Substitutions in a minibinder against a deazaflavin-dependent oxidoreductase

The target was a bacterial nitroreductase family deazaflavin-dependent oxidoreductase.

Target sequence: MQERTVPQEPPYLYLTTTGRRSGRPHQIEIWFTTHEGRCFVISERAESADWVRNLRREPRVTISVGSRDAAPIAARARVLAAGRERALWDAVRARSVEKYGWGDGLVVEIEPSAER

Starting binder sequence: SRRLVEEAIALVREPVRALPRGRVAKRLQAALRRLGAEDLLEVAEFTRRNVSHPQQRAAIRSFMKKVADRRLEEGEEEESRRIVAAAEVILER

Predicted starting complex, target first:
Amino acid sequence: MQERTVPQEPPYLYLTTTGRRSGRPHQIEIWFTTHEGRCFVISERAESADWVRNLRREPRVTISVGSRDAAPIAARARVLAAGRERALWDAVRARSVEKYGWGDGLVVEIEPSAER
Amino acid sequence: SRRLVEEAIALVREPVRALPRGRVAKRLQAALRRLGAEDLLEVAEFTRRNVSHPQQRAAIRSFMKKVADRRLEEGEEEESRRIVAAAEVILER
Repeated sequence: MQERTVPQEPPYLYLTTTGRRSGRPHQIEIWFTTHEGRCFVISERAESADWVRNLRREPRVTISVGSRDAAPIAARARVLAAGRERALWDAVRARSVEKYGWGDGLVVEIEPSAER
Repeated sequence: SRRLVEEAIALVREPVRALPRGRVAKRLQAALRRLGAEDLLEVAEFTRRNVSHPQQRAAIRSFMKKVADRRLEEGEEEESRRIVAAAEVILER
């Protein structure tokens, strides 16, 4: 059976990281793209963004796609290595340019966990 | 011109969620390329006051820096520096 309608990819992902000092959840609204079943977000502040620093310390994150009320999905985040993963890095940035007109920043991969 | 500035401002206000194929971004980039530094500063100040989403602000700043790069390639070094300065206004509090 073919899916009748797949909703257009919404503009926002709601990403919850663990505060590196407080230990508390910190949720942000962020642009995202998808590629091969994974989500990608781009940090305009690169390594200096608090959410990037948070996920570097605690890579387990939660995402809600499209709205804050969407069912949360457990996931694992990692910062891409532009040198070793150049093809993926370039593809993700190009997809972000296609979706938003912008893709200049540090690429972070968010892979949903197979198990909830 | 005034008309071009108003077009750019209208495009800056468009919610990105309504145009997922980057159509607004492409039109905004085209509009910004036609503006000089003083007009771009006006758009940058509007953006600072009215666009709160960090990636959207970063995108608009990036578009202006590309305009500055083009001016530099065309030998307009002073105009390019003024455009870079205007783009940085977007990040001010």

All structures and binding effects described here were computed, and would have to be confirmed by experiment.

(1) K66R, in helix 4 of the binder, ranked about level with the starting sequence, which remained the parent. The lysine had no consistent contact with the target, and the arginine only grazed target G101. Binder V16 meanwhile exchanged its contact with target Y100 for one with Y12.

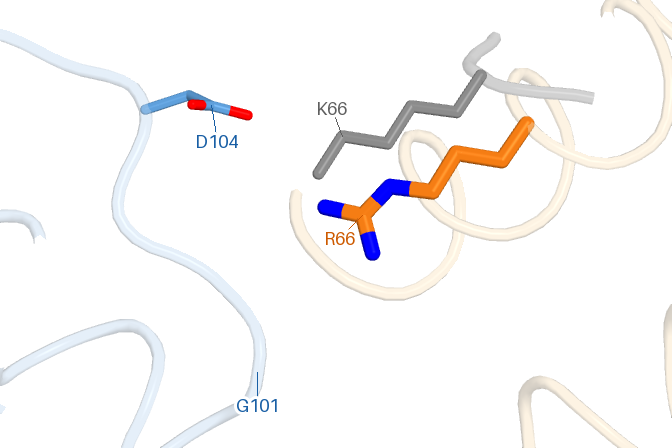
K66R near target G101 and D104, with the old side chain in gray, the new one in orange and target residues in blue. Throughout, dashed lines are the polar contacts of just the one model drawn; some don't hold up in repeat predictions, and the text doesn't count them.

(2) F63W, also in helix 4, left the ranking essentially unchanged and was not kept. Both aromatic side chains lay against target G101, and the tryptophan added a hydrogen bond to its backbone. An indole can donate such a bond where a phenyl ring cannot, but here it brought no evident advantage.

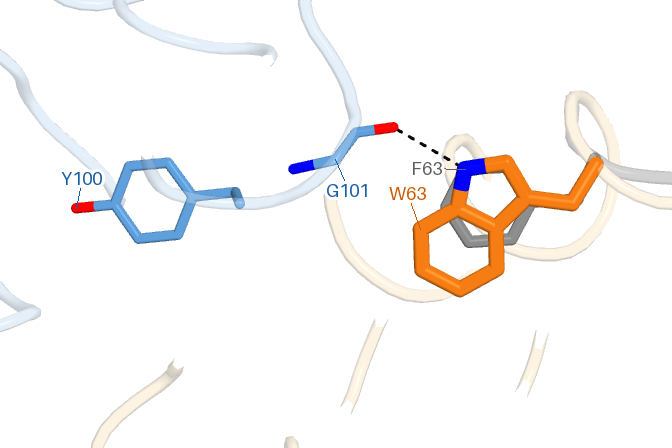
F63W with target Y100 and G101.

(3) With P15R in helix 1, the design ranked higher and became the parent sequence. The proline had not engaged the target, whereas the arginine formed a hydrogen bond to the backbone of target Y100. Binder P20 also settled against target P11, W31 and Y100, while binder V16 lost contact with Y100. The gain may have come from the new bond, or from removing a helical proline and letting the nearby loop sit differently.

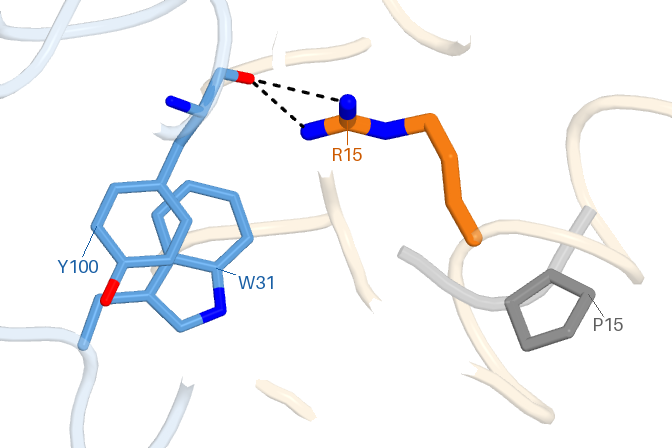
P15R with target W31 and Y100.

(4) R21D, in the loop between helices 1 and 2, ranked higher than the parent sequence and was carried forward alongside P15R. The arginine had brushed target K99 and Y100, and the aspartate kept only a marginal contact with K99. Since no contact was gained, a plausible explanation was electrostatic: a negative charge had replaced a positive one near a target lysine.

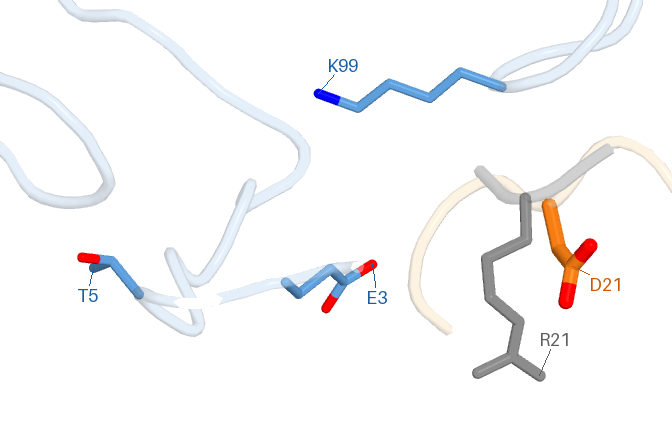
R21D with target E3, T5 and K99.

(5) The helix 4 substitution Q56L ranked far lower and was discarded. Leucine rested against target W31 as glutamine had, but binder P20 lost its contact with that tryptophan. The result suggested that position 56 needed a polar end despite its aromatic neighbor, and that a change there could disturb other packing around W31.

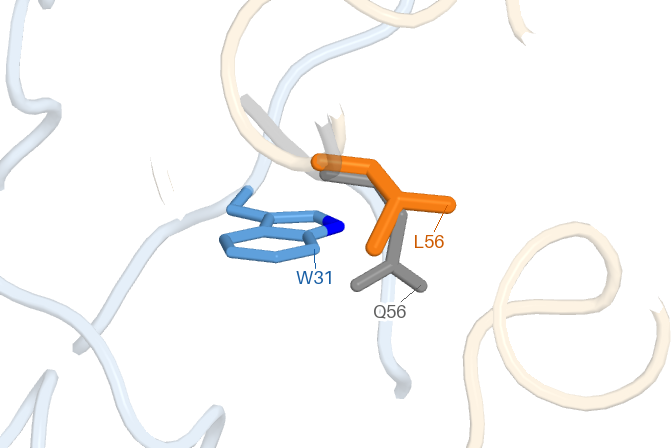
Q56L with target W31.

(6) The design carrying E77P, in helix 5, ranked lower, so the glutamate stayed. Neither residue made a lasting contact with the target, leaving the drop unexplained by the interface. Proline lacks the backbone NH used in helical hydrogen bonding and may have destabilized the binder's own fold.

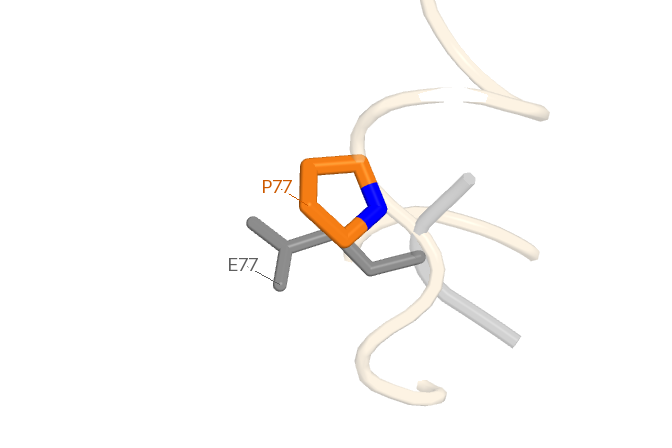
E77P, with no target residue near enough to be shown.

(7) A30E, in helix 2, ranked on a par with the parent sequence and was not adopted. Position 30 did not engage the target as either alanine or glutamate. Binder P20 lost the contact it made with target Y12 in the parent sequence, at no apparent cost.

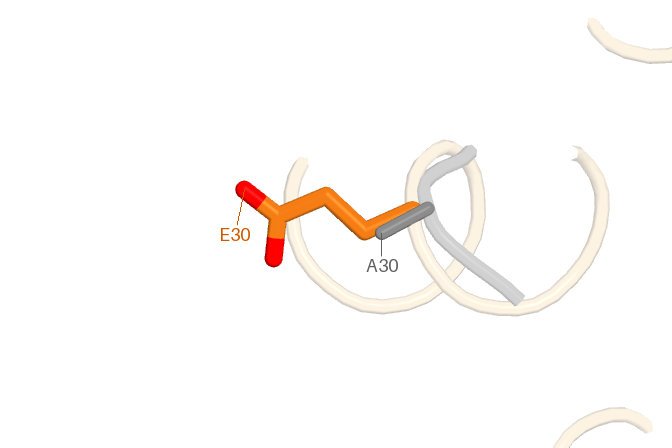
A30E, with no target residue near enough to be shown.

(8) L19K, in the loop after helix 1, made no appreciable difference to the ranking, and leucine was retained. Both residues leaned against target P11. The aliphatic stretch of lysine could probably supply much the same nonpolar contact as leucine.

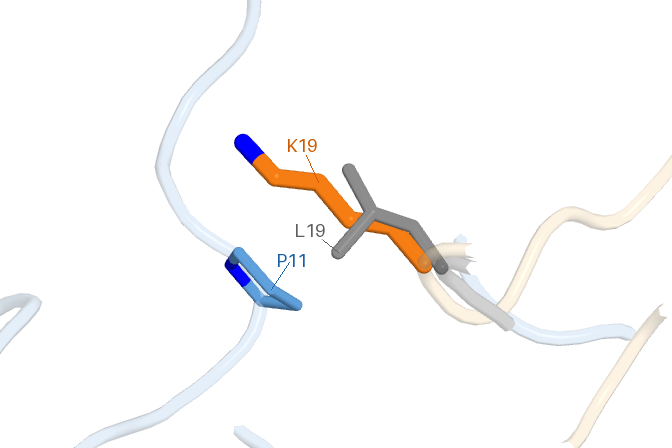
L19K with target P11.

(9) R15F, in helix 1, ranked about equal to the parent sequence, which kept its arginine. The hydrogen bond to the target Y100 backbone gave way to phenylalanine packing against target W31. Binder Q56 gained a hydrogen bond to target Y12, while binder P20 and H53 lost contact with W31. These changes may have offset one another. The tie was also consistent with P15R having helped mainly by removing the proline.

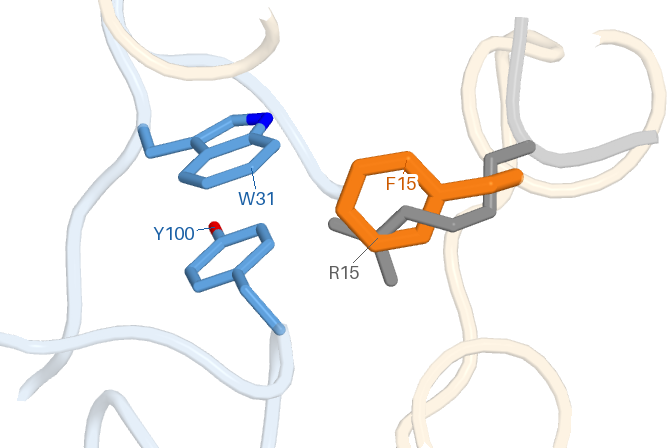
R15F with target W31 and Y100.

(10) P20D, in the loop after helix 1, ranked lower and was dropped. The proline had nestled among target P11, Y12, W31 and Y100, whereas the aspartate held no stable contact with the target. The hydrogen bond from binder S62 to target D104 also disappeared. A short, charged side chain was probably a poor match for this patch of rings.

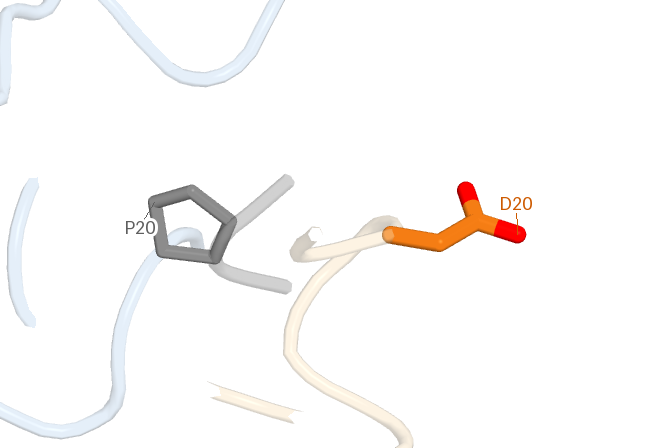
P20D, with the old binder laid onto the new pose and no target residue near enough to be shown.

(11) A25I, in helix 2, lowered the ranking and was not kept. Alanine had only skimmed target Y100 and G101, and isoleucine made fuller contact with both. However, binder P20 lost its contacts with target Y12 and W31, and the main-chain hydrogen bond between binder G22 and target K99 was broken. The bulkier side chain appeared to gain local packing by displacing more useful interactions.

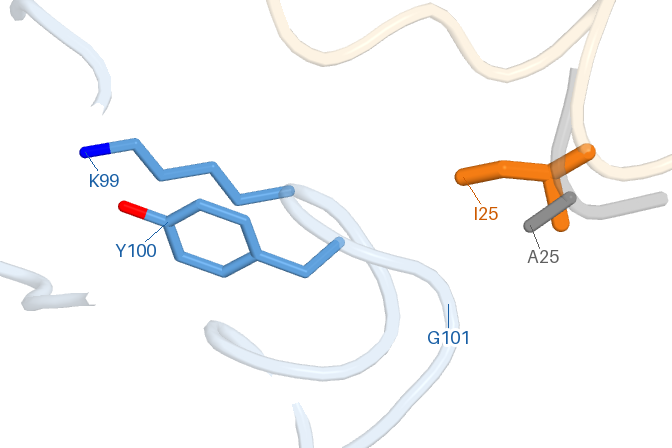
A25I with target K99, Y100 and G101.

(12) Q56E, in helix 4, ranked higher and joined P15R/R21D in the parent sequence. Glutamate lay against target W31 just as glutamine had, so the contacts did not account for the gain. The two residues are nearly alike in shape, which pointed to a benefit from the negative charge, although no charged partner was identified.

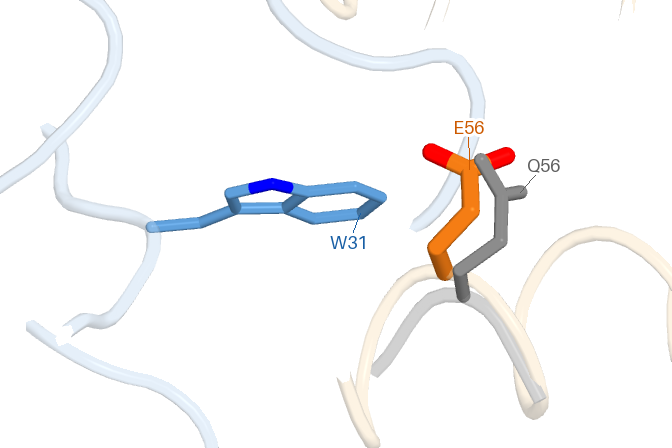
Q56E with target W31.

(13) With the loop substitution P20W, the design ranked far lower, and the parent sequence stood. Tryptophan kept the contacts with target W31 and Y100 but lost those with P11 and Y12. Nonpolar character alone thus seemed insufficient, and the large indole probably could not fit where the compact proline ring did.

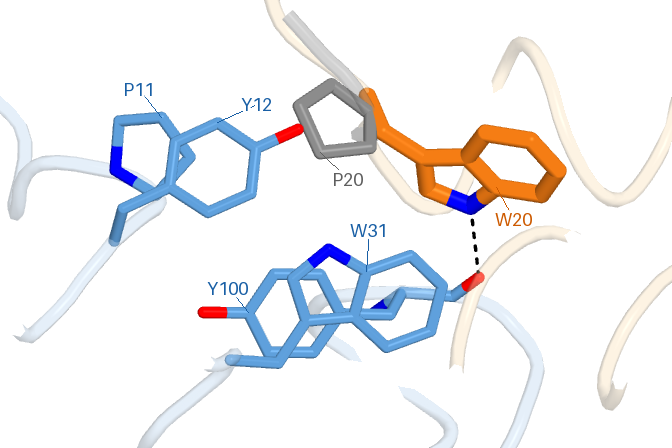
P20W with target P11, Y12, W31 and Y100.

(14) Q55L, in helix 4, ranked far lower and was rejected. The glutamine had fitted against target I30, W31 and W102 while hydrogen bonding to the backbone of target W31 and I42. Leucine retained only the packing with I30 and W31, and binder H53 also lost its contact with W31. Leucine has no side-chain donor or acceptor, so the drop likely reflected the loss of a polar anchor to the target backbone.

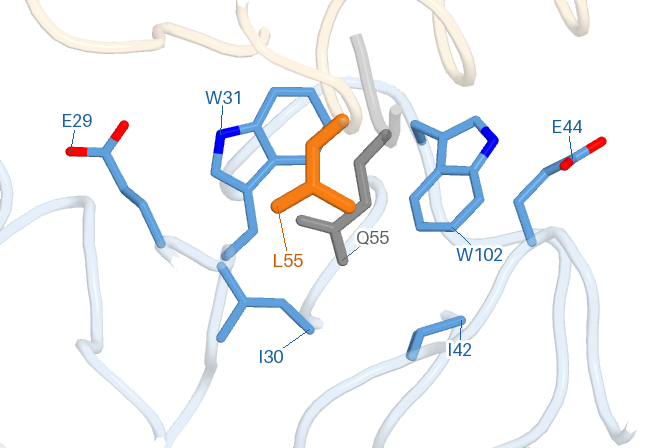
Q55L with target E29, I30, W31, I42, E44 and W102.

(15) E56M, in helix 4, ranked far lower than the parent sequence, and glutamate was retained. Both side chains contacted target W31, and no change in contacts explained the difference. Together with Q56L, the result suggested that this position favored a polar end group, since a branched and a flexible nonpolar residue had both fared poorly.

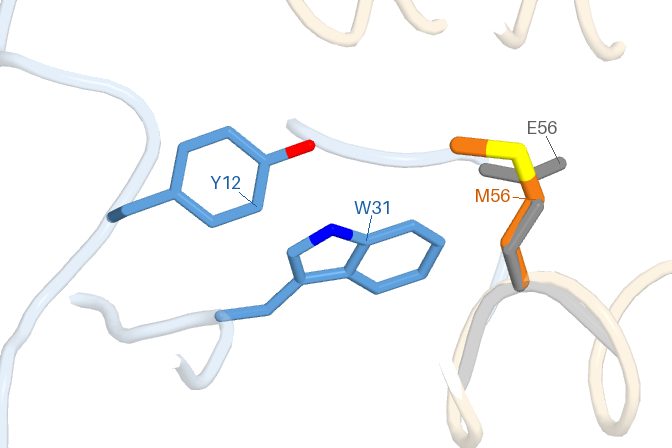
E56M with target Y12 and W31.

(16) The loop substitution P20R ranked lower and was not adopted. Arginine lay along target Y12 and W31 and formed a hydrogen bond to Y12, but gave up the proline's contacts with target P11 and Y100. The added bond apparently did not make up for the proline's fit, or perhaps for the rigidity it gave the loop.

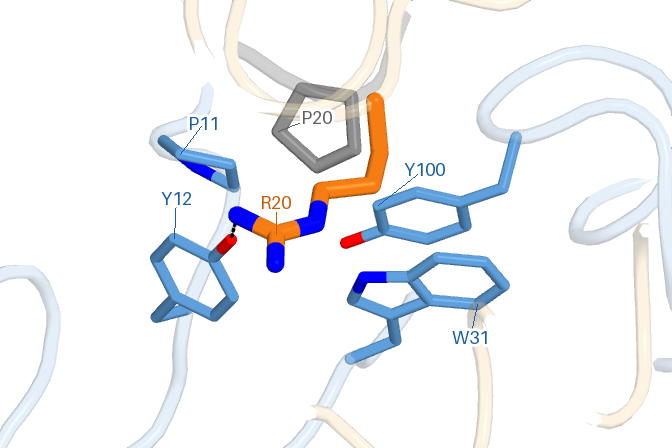
P20R with target P11, Y12, W31 and Y100.

The best design overall carried P15R/R21D/Q56E. It ranked far higher than the starting sequence, and its interface was predicted with confidence.

Final binder sequence: SRRLVEEAIALVRERVRALPDGRVAKRLQAALRRLGAEDLLEVAEFTRRNVSHPQERAAIRSFMKKVADRRLEEGEEEESRRIVAAAEVILER

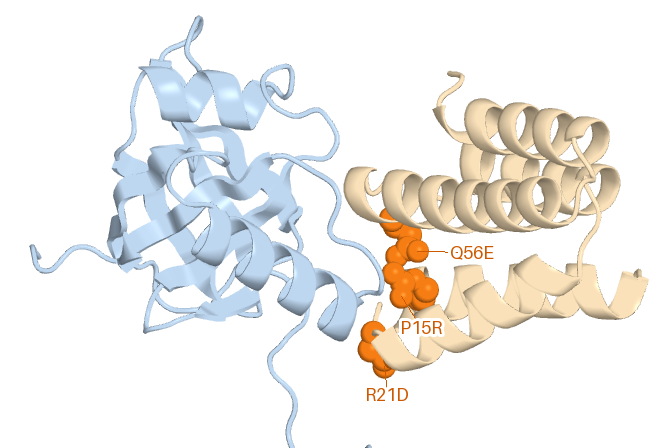
The final complex, with the target in pale blue, the binder in pale orange and the side chains of P15R/R21D/Q56E as orange spheres.

The predictions favored a binder that surrounded target W31 and followed the target backbone from K99 to G101. In binder helix 4, they favored glutamine at 55, able to hydrogen bond to the backbone of target W31 and I42, and a polar residue at 56, with glutamate the best of those tried. Binder H53 contacted target Y12, E29 and W31, the small binder residues A58 and A59 lay against target W102, and binder G22 bonded to the target K99 backbone, although none of these positions was varied. Either phenylalanine or tryptophan at binder position 63 served to cover target G101.

In the binder loop after helix 1, the predictions favored a compact proline at 20, set among target P11, Y12, W31 and Y100, and aspartate over arginine at 21, near target K99. Binder position 15 did about equally well with arginine or phenylalanine in place of proline, and position 19 accepted leucine or lysine. The predictions argued against nonpolar residues at 55 or 56, charged or bulky replacements for P20, added bulk at 25, and a proline at 77 in helix 5.